Engineer: A methionine on a helix stands out in the site on our target, a bacterial HTH merR-type domain-containing protein. The binder is a nanobody, numbered sequentially along its chain.

Target: MDQKQVFTTGEVAGLLHIHQTTVIDWAKKGFVKSYRTPGGHRRIEKESLLMFLHCHKMPIPAELESRNKPAENPALLEHRRPHIIR

Starting binder: QVQLVESVGGLVQPGDSLRLSCAASGPNFRLEPSAWFRQVPGKEREFVSHITFNGILIYADSVEGRFTISRDSAKRTVYLQMNTLAPEDTAAYYCAAVYVLTGSGSGHNSRSSWGQGTLVTVSS

Modelled complex:
Amino acid sequence: MDQKQVFTTGEVAGLLHIHQTTVIDWAKKGFVKSYRTPGGHRRIEKESLLMFLHCHKMPIPAELESRNKPAENPALLEHRRPHIIR
Amino acid sequence: QVQLVESVGGLVQPGDSLRLSCAASGPNFRLEPSAWFRQVPGKEREFVSHITFNGILIYADSVEGRFTISRDSAKRTVYLQMNTLAPEDTAAYYCAAVYVLTGSGSGHNSRSSWGQGTLVTVSS
Repeated sequence: MDQKQVFTTGEVAGLLHIHQTTVIDWAKKGFVKSYRTPGGHRRIEKESLLMFLHCHKMPIPAELESRNKPAENPALLEHRRPHIIR
Repeated sequence: QVQLVESVGGLVQPGDSLRLSCAASGPNFRLEPSAWFRQVPGKEREFVSHITFNGILIYADSVEGRFTISRDSAKRTVYLQMNTLAPEDTAAYYCAAVYVLTGSGSGHNSRSSWGQGTLVTVSS
């Protein structure tokens, strides 16, 4: 099943529990990538939105989850052994 | 698939500068939004810096004025210049980027990738 790659500003606002005007402001400032349809409605691109949400520590709703989640790299964060500078 | 590889970090003294680079490799793509994050062992990963889709530079309050993010699209490389380093800047630094696949068929070709991380240690 293909994942949804674009969202309306209303959909994003609903998913994040914020006002739609906030989402429109993000798009106008270029914080998230978007385009307008011929009818004037704005579409928000998912991967750009996800990057922005990560940068601002916002909760990420399941509908926005990417298959390519940010990697946790346990090789750099070894908690079971004393930290030894190499 | 686009891979991001951070430069080797290092051990530095307080007040020193260090420049990290993050090279993106793979066929037929263009870099777009790019970011740096860092993680201290035992803590949550935190935001450091971001280049937005339209080129606006955003910094965490703790690094603003000391760190500078930049990108060289021709080299497919993102940089983090870190000046006036302090012990609290010690962390694993990760780059991340959104990229757009080019030269293939239609559809939504935006993807994201994260580097494996590099350790920066500022002695106390």

Analyst: That is target Met51. All the structures and binding effects we discuss are computed, not measured.

Engineer: The first candidate has leucine in place of Ala35 in CDR1, with valine in place of Ala96 and glutamate in place of Val100 in CDR3. Both alanines graze target Met51, Ala35 also grazes target Cys55, and Val100 brushes target Lys33. Do these edits undermine what the starting binder does well?

Analyst: Yes, they are predicted to undermine it, and no reliable complex emerges. Extra bulk near target Met51 may be responsible, but the edits cannot be separated.

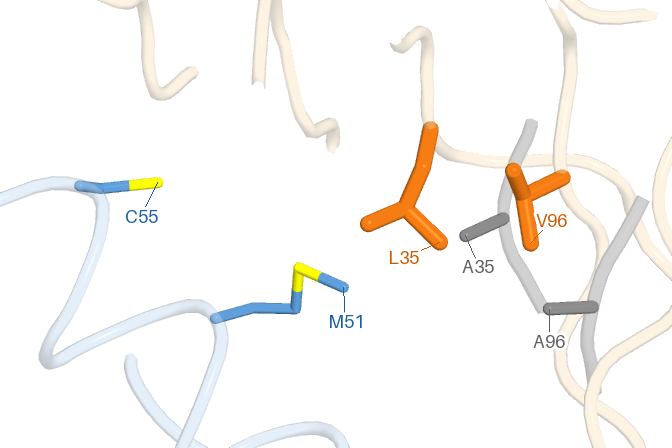
Leucine in place of Ala35 and valine in place of Ala96 near target Met51 and Cys55, with old side chains gray, new ones orange and target residues blue. In every panel, a dashed line is a polar contact in that particular model; the text goes by what most predictions agree on, which may be fewer bonds.

Engineer: Is the binder improved by just serine in place of Ala35, which lightly touches target Met51 and Cys55?

Analyst: It appears not; predicted binding worsens and the binder's placement becomes uncertain. A hydroxyl probably finds little to compensate for lost water beside those largely nonpolar side chains.

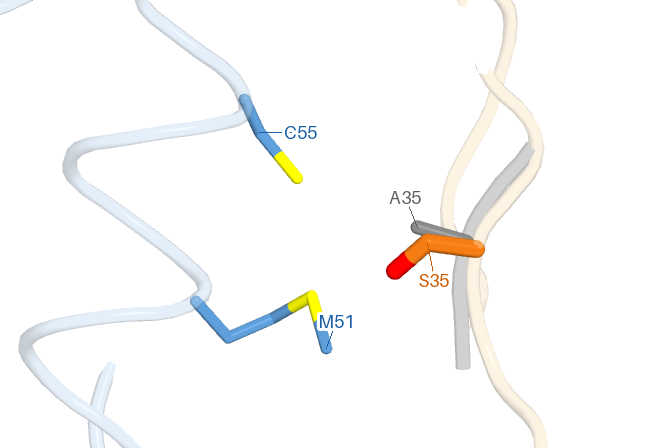
Serine in place of Ala35, overlaid on the earlier pose beside target Met51 and Cys55.

Engineer: Ser112 in CDR3 hydrogen-bonds to target Glu47. Is binding worse or better with leucine in place of Ser112?

Analyst: Neither; it is predicted to be about the same, so the starting binder remains the current lead. The pose shifts, and leucine rests against target Leu50 and Met51. Binder Pro33 and Arg45 gain contacts, but others disappear, including binder Glu32's salt bridge. The gains and losses plausibly cancel.

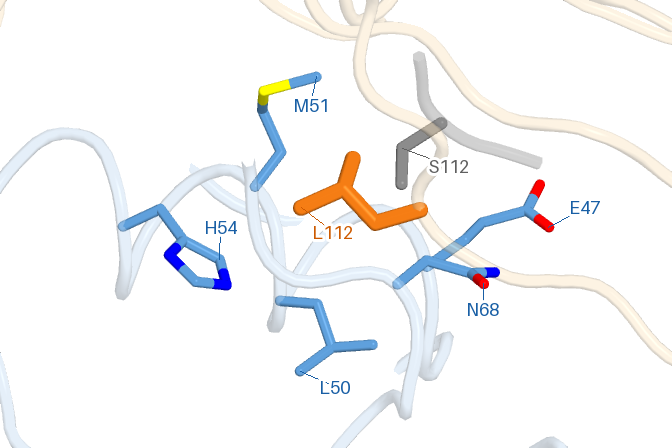
Leucine in place of Ser112, with target Glu47, Leu50 and Met51.

Engineer: Take valine in place of Ala35, glycine in place of Asn54, lysine in place of Arg111 and alanine in place of Ser112. On the target, Ala35 grazes Met51, CDR2's Asn54 hydrogen-bonds to the Lys29 backbone, and Arg111 brushes Glu47, Ser112's partner. Tell me if this compromises binding.

Analyst: Yes, predicted binding is compromised, with no dependable pose. Removing two hydrogen-bonding side chains could explain it, as could crowding from the branched valine.

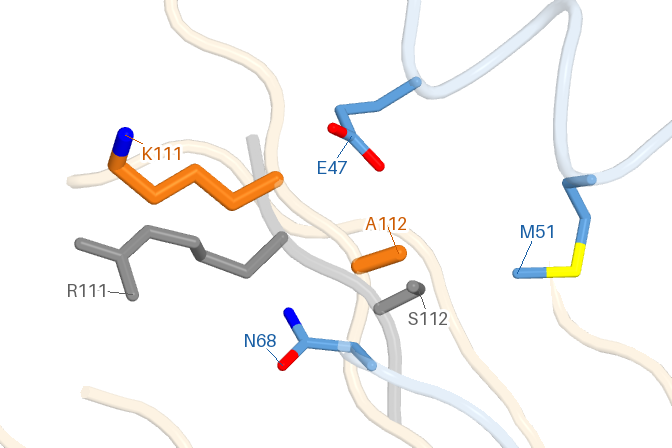
Alanine in place of Ser112 and lysine in place of Arg111, with target Glu47, Met51 and Asn68.

Engineer: Consider serine in place of Thr52, arginine in place of Phe53, valine in place of Ile58 and lysine in place of Val98. Thr52 and Ile58 skim target Phe31, Phe53 lies against target Lys33, and Val98 against target Glu47 and Met51. Would that be a gain or a loss?

Analyst: A predicted loss, leaving the complex unresolved. Arginine may repel target Lys33, and lysine may bury a charge against target Met51.

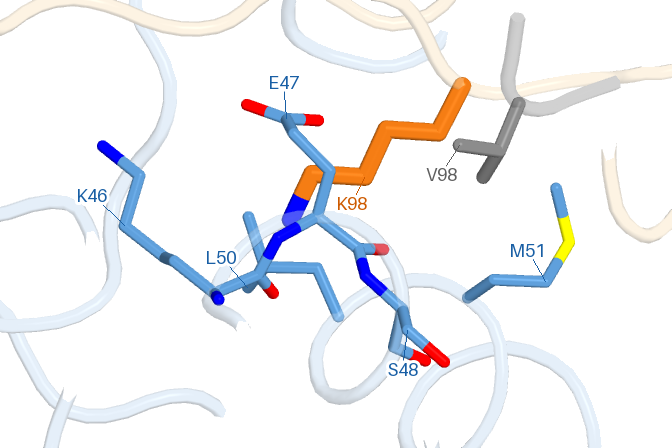
Lysine in place of Val98, overlaid on the earlier pose near target Glu47 and Met51.

Engineer: Now proline in place of Ala35, tyrosine in place of Phe53, aspartate in place of Asn54 and asparagine in place of Ser110. The originals respectively graze target Met51, lean on its Lys33, bond to its Lys29 backbone and brush its Glu45 and Glu47. How does recognition change?

Analyst: Modelled recognition worsens, and no new contacts can be trusted. One possibility is that proline, lacking a backbone amide hydrogen, disturbs the binder's strand.

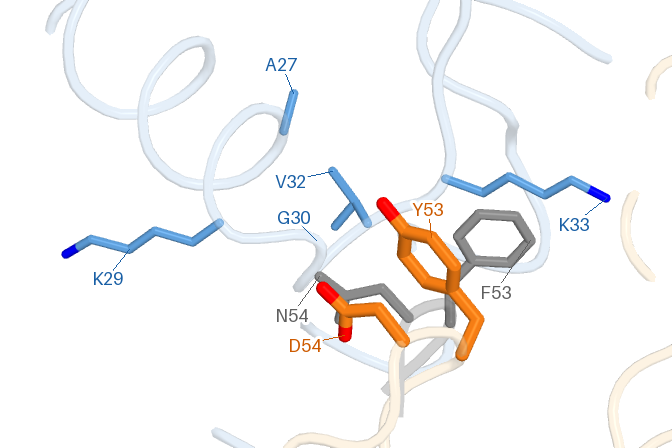
Tyrosine in place of Phe53 and aspartate in place of Asn54, overlaid on the earlier pose near target Lys29, Gly30 and Lys33.

Engineer: Binder Glu32 forms a salt bridge with target Lys33, Thr52 skims target Gly30 and Phe31, and His108 sits against target Gln5 and Val6. Do tyrosine in place of Glu32, histidine in place of Thr52 and phenylalanine in place of His108 undermine the current lead?

Analyst: Yes, in the prediction they do, and the docking is unclear. Losing the charge pair is one plausible cause, though any of the new rings could fit poorly.

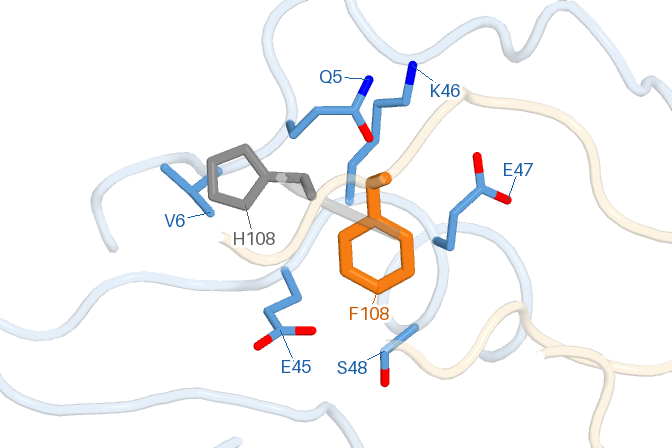
Phenylalanine in place of His108, overlaid on the earlier pose near target Gln5 and Val6.

Engineer: Is the binder improved by tryptophan in place of Thr52, proline in place of Val98 and valine in place of Ser112? The old residues respectively skim target Phe31, press against its Met51 and hydrogen-bond to its Glu47.

Analyst: It appears not; computed binding worsens, without a credible arrangement. Tryptophan may be too large, proline may distort CDR3, and valine cannot supply serine's side-chain hydrogen bond.

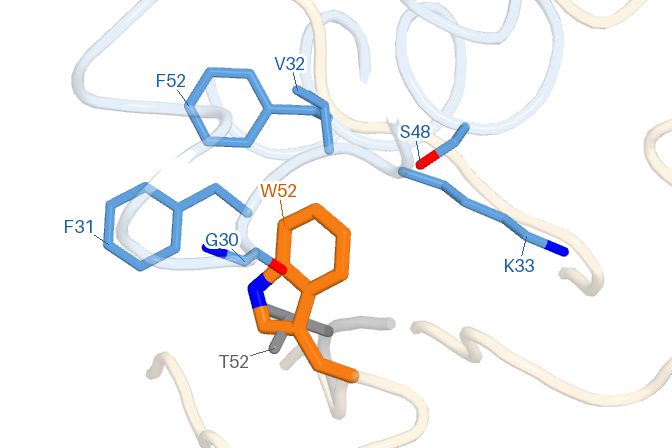
Tryptophan in place of Thr52, overlaid on the earlier pose near target Gly30, Phe31 and Phe52.

Engineer: Binder Pro33 and Ala96 both lightly touch target Met51, while Asn54 meets target Lys29 and Gly30. Is binding worse or better with isoleucine in place of Pro33, isoleucine in place of Asn54 and phenylalanine in place of Ala96?

Analyst: Worse, by prediction, with no settled placement. Added hydrophobic surface needs room, and there may be too little for phenylalanine here.

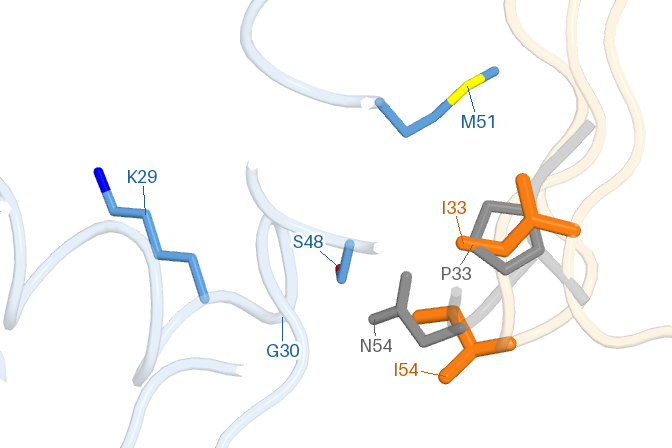
Isoleucine in place of both Asn54 and Pro33, with target Lys29, Gly30, Ser48 and Met51.

Engineer: Would glutamine in place of Asn54, alone, be a gain or a loss? The asparagine bonds to the backbone of target Lys29 and rests on target Gly30.

Analyst: Neither one, as modelled, so the edit is not kept. The longer amide still meets target Gly30 but loses the hydrogen bond, suggesting that bond contributes little.

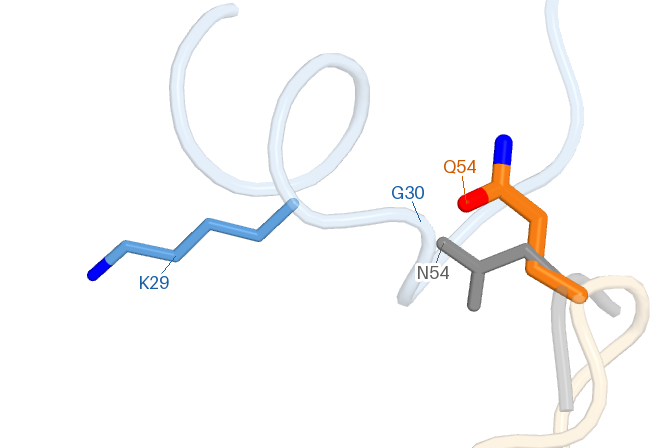
Glutamine in place of Asn54, beside target Lys29 and Gly30.

Engineer: How does lysine in place of Glu32, the salt-bridge partner of target Lys33, alter recognition?

Analyst: Predicted recognition worsens, and the binding geometry becomes doubtful. Attraction likely turns into repulsion, at a spot where binder Arg30 already puts a positive charge near target Lys33.

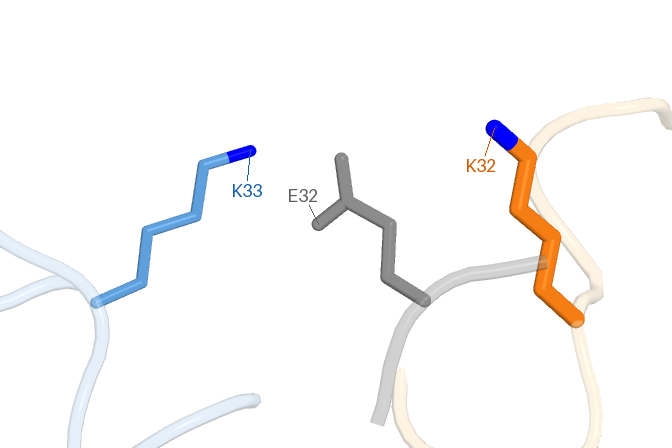
Lysine in place of Glu32, overlaid on the earlier pose beside target Lys33.

Engineer: Ala97 in CDR3 only just reaches target Met51. Does tyrosine in place of Ala97 undermine what the current lead does well?

Analyst: Yes, it is expected to, and no convincing complex forms. The large ring may crowd the interface or the base of the binder's own loop.

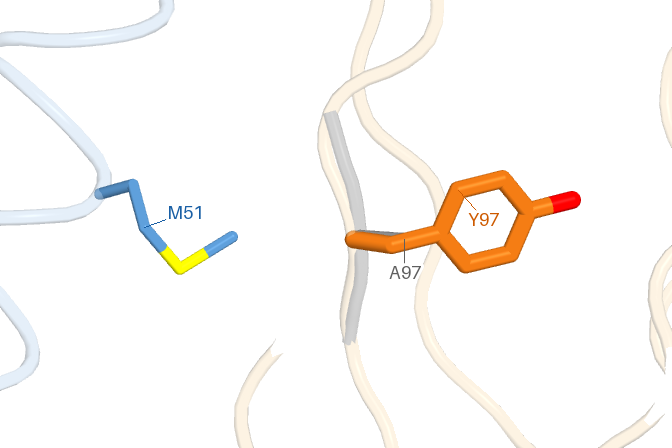
Tyrosine in place of Ala97, overlaid on the earlier pose beside target Met51.

Engineer: This candidate has threonine in place of both Glu32 and Ala96, and asparagine in place of both His50 and Arg111. Glu32 pairs with target Lys33, His50 lies against target Met51 and Cys55, and Ala96 and Arg111 graze target Met51 and Glu47 respectively. Tell me if it compromises binding.

Analyst: Yes, computed binding is compromised, and the pose is unreliable. Giving up both the salt bridge and the histidine ring's packing is a likely reason.

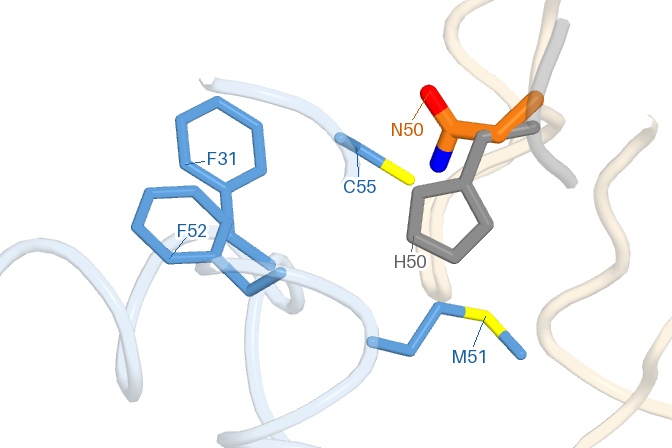
Asparagine in place of His50, with target Phe31, Met51, Phe52 and Cys55.

Engineer: Take serine in place of Thr52, tyrosine in place of Val98, glycine in place of Arg111 and threonine in place of Ser112. Thr52 skims target Phe31; the others adjoin target Glu47, with Val98 also against target Met51. A gain or a loss?

Analyst: A loss in predicted binding, with no clear docking. Tyrosine may overfill valine's space, or glycine may loosen CDR3. The starting binder is still the current lead.

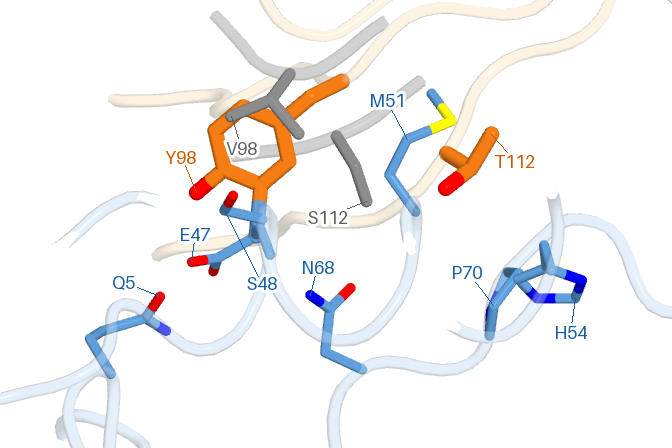
Tyrosine in place of Val98 and threonine in place of Ser112, with target Glu47, Met51 and His54.

Engineer: How is recognition altered by tryptophan in place of Phe53, arginine in place of Ser106 and glycine in place of Asn109? Phe53 leans on target Lys33, while the two CDR3 residues have no lasting target contact.

Analyst: Predicted recognition improves, and this becomes the current lead. Trp53 stays against target Lys33 and hydrogen-bonds to the backbone of target Gly30, which phenylalanine's ring cannot do. Arg106 reaches target Tyr35, Gly109 stays clear, and binder Asn54 loses its hydrogen bond. Either new contact may help, but neither is isolated.

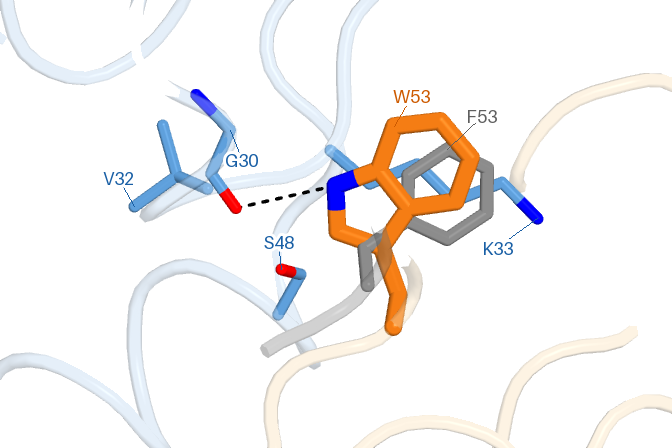
Tryptophan in place of Phe53, with target Gly30, Val32 and Lys33.

Engineer: On that lead come aspartate in place of Glu32, leucine in place of Ile56, threonine in place of Ser110 and leucine in place of Ser112. Glu32 pairs with target Lys33, Ile56 covers target Gly30 and Phe31, and both serines contact target Glu47. Does this undermine what the lead does well?

Analyst: No, it builds on it, with a large predicted gain, and all four edits carry forward. The pose shifts. Leu112 lies against target Met51 and His54, and its backbone hydrogen-bonds to target Glu65. Thr110 meets target Lys46 and bonds backbone to backbone with target Ser66. Leu56 stays on target Phe31, while Asp32 has no steady contact, and binder Trp53 loses its hydrogen bond.

The reseated CDR3 may explain the gain, along with binder Arg30 moving away from target Lys33. Leucine at 112 alone is about neutral in the starting binder, so any benefit from it seems to depend on context.

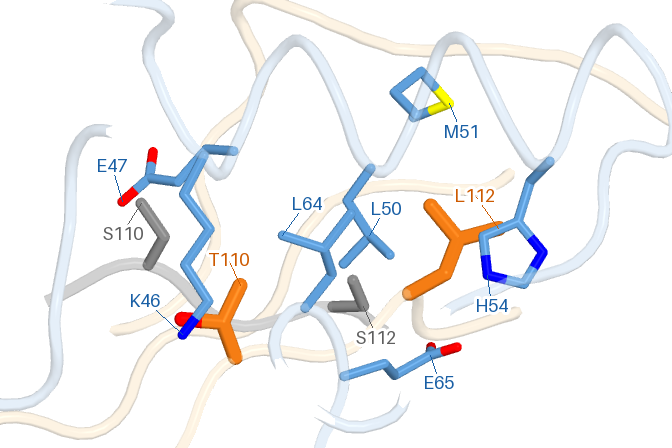
Threonine in place of Ser110 and leucine in place of Ser112 near target Lys46, Met51, His54 and Glu65, with the old binder overlaid on the new pose.

Engineer: Pro33 in CDR1 now sits against target Ser48 and Met51. Is the binder improved by glutamate in place of Pro33?

Analyst: It appears so; predicted binding strengthens, making this the current lead. Glu33 touches target Ser48 and hydrogen-bonds to it. The pose shifts again: binder Asp32 forms a salt bridge with target Lys33, though it also nears target Glu45, and binder Arg30 returns toward that lysine. Binder Thr110 lets go of target Lys46 and Ser66. The new polar pairings presumably outweigh these costs.

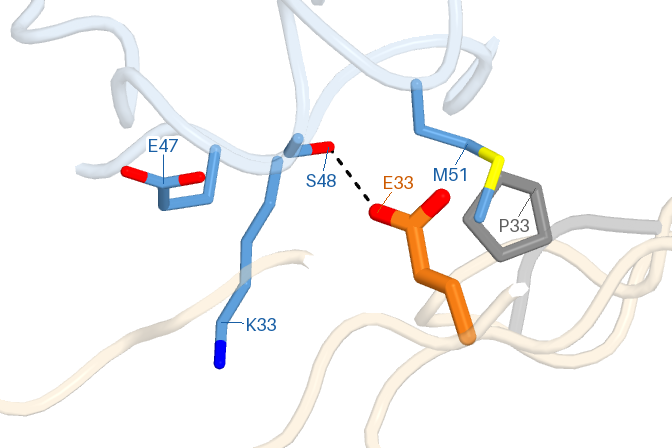
Glutamate in place of Pro33, with target Lys33, Ser48 and Met51.

Engineer: Is binding worse or better with tyrosine in place of Ser34, arginine in place of Gly105, serine in place of Thr110 and lysine in place of Arg111? Ser34 grazes target Met51, Gly105 has no regular partner, and Thr110 rests on target Glu47, which Arg111 brushes.

Analyst: Better, as computed, and these edits are kept. Tyr34, Arg105 and Ser110 engage the target much as their predecessors do, while Lys111 skims target Glu47, Ser66 and Asn68. Binder Arg106 regains target Tyr35, and Leu112 loses its packing against target Glu47. These contacts do not clearly explain the gain.

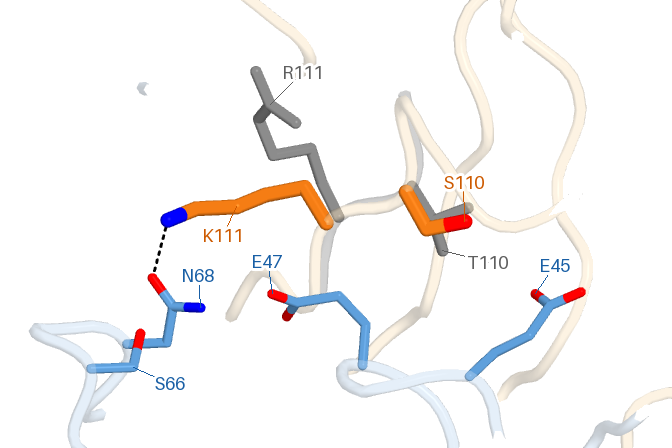
Serine in place of Thr110 and lysine in place of Arg111, with target Glu45, Glu47, Ser66 and Asn68.

Engineer: Which design is best overall?

Analyst: That last candidate, which is predicted to bind far better than the starting binder, with a confidently modelled interface.

Its sequence: QVQLVESVGGLVQPGDSLRLSCAASGPNFRLDEYAWFRQVPGKEREFVSHITWNGLLIYADSVEGRFTISRDSAKRTVYLQMNTLAPEDTAAYYCAAVYVLTGSRRGHGSKLSWGQGTLVTVSS

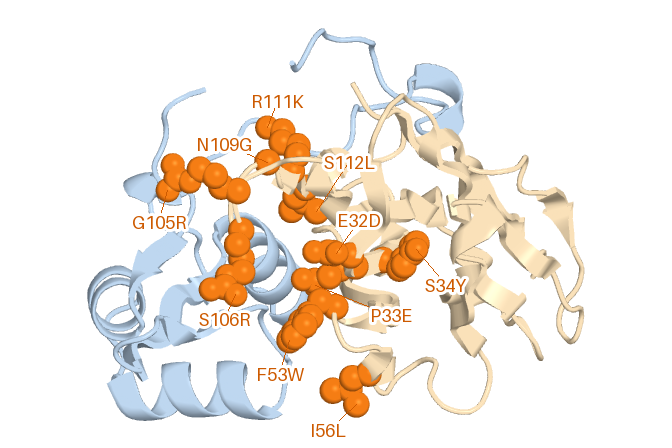
The whole final complex, with the target pale blue, the binder pale orange and side chains that differ from the start as orange spheres.

Engineer: What does this target want from a binder?

Analyst: The predictions favor close, mostly nonpolar packing around target Met51, His54 and Cys55. Binder Ala35, His50, Val98 and Leu112 surround the methionine, while framework Phe37, Phe47 and Trp114 cover the other two. Alongside, binder Leu56 and Ile58 meet target Phe31, Arg106 meets target Tyr35, and His108 meets target Gln5 and Val6.

At the polar edge, they favor an acid at binder position 32 for target Lys33, glutamate at 33 for target Ser48, and, within a group of edits, tryptophan at 53 to lie against that lysine and bond to the nearby backbone.

They disfavor lysine at binder position 32, serine at 35 and tyrosine at 97, each on its own. Every candidate replacing Ala35, Ala96 or Val98 also fares worse, so keeping those residues looks safest, although most of that evidence comes from combined edits.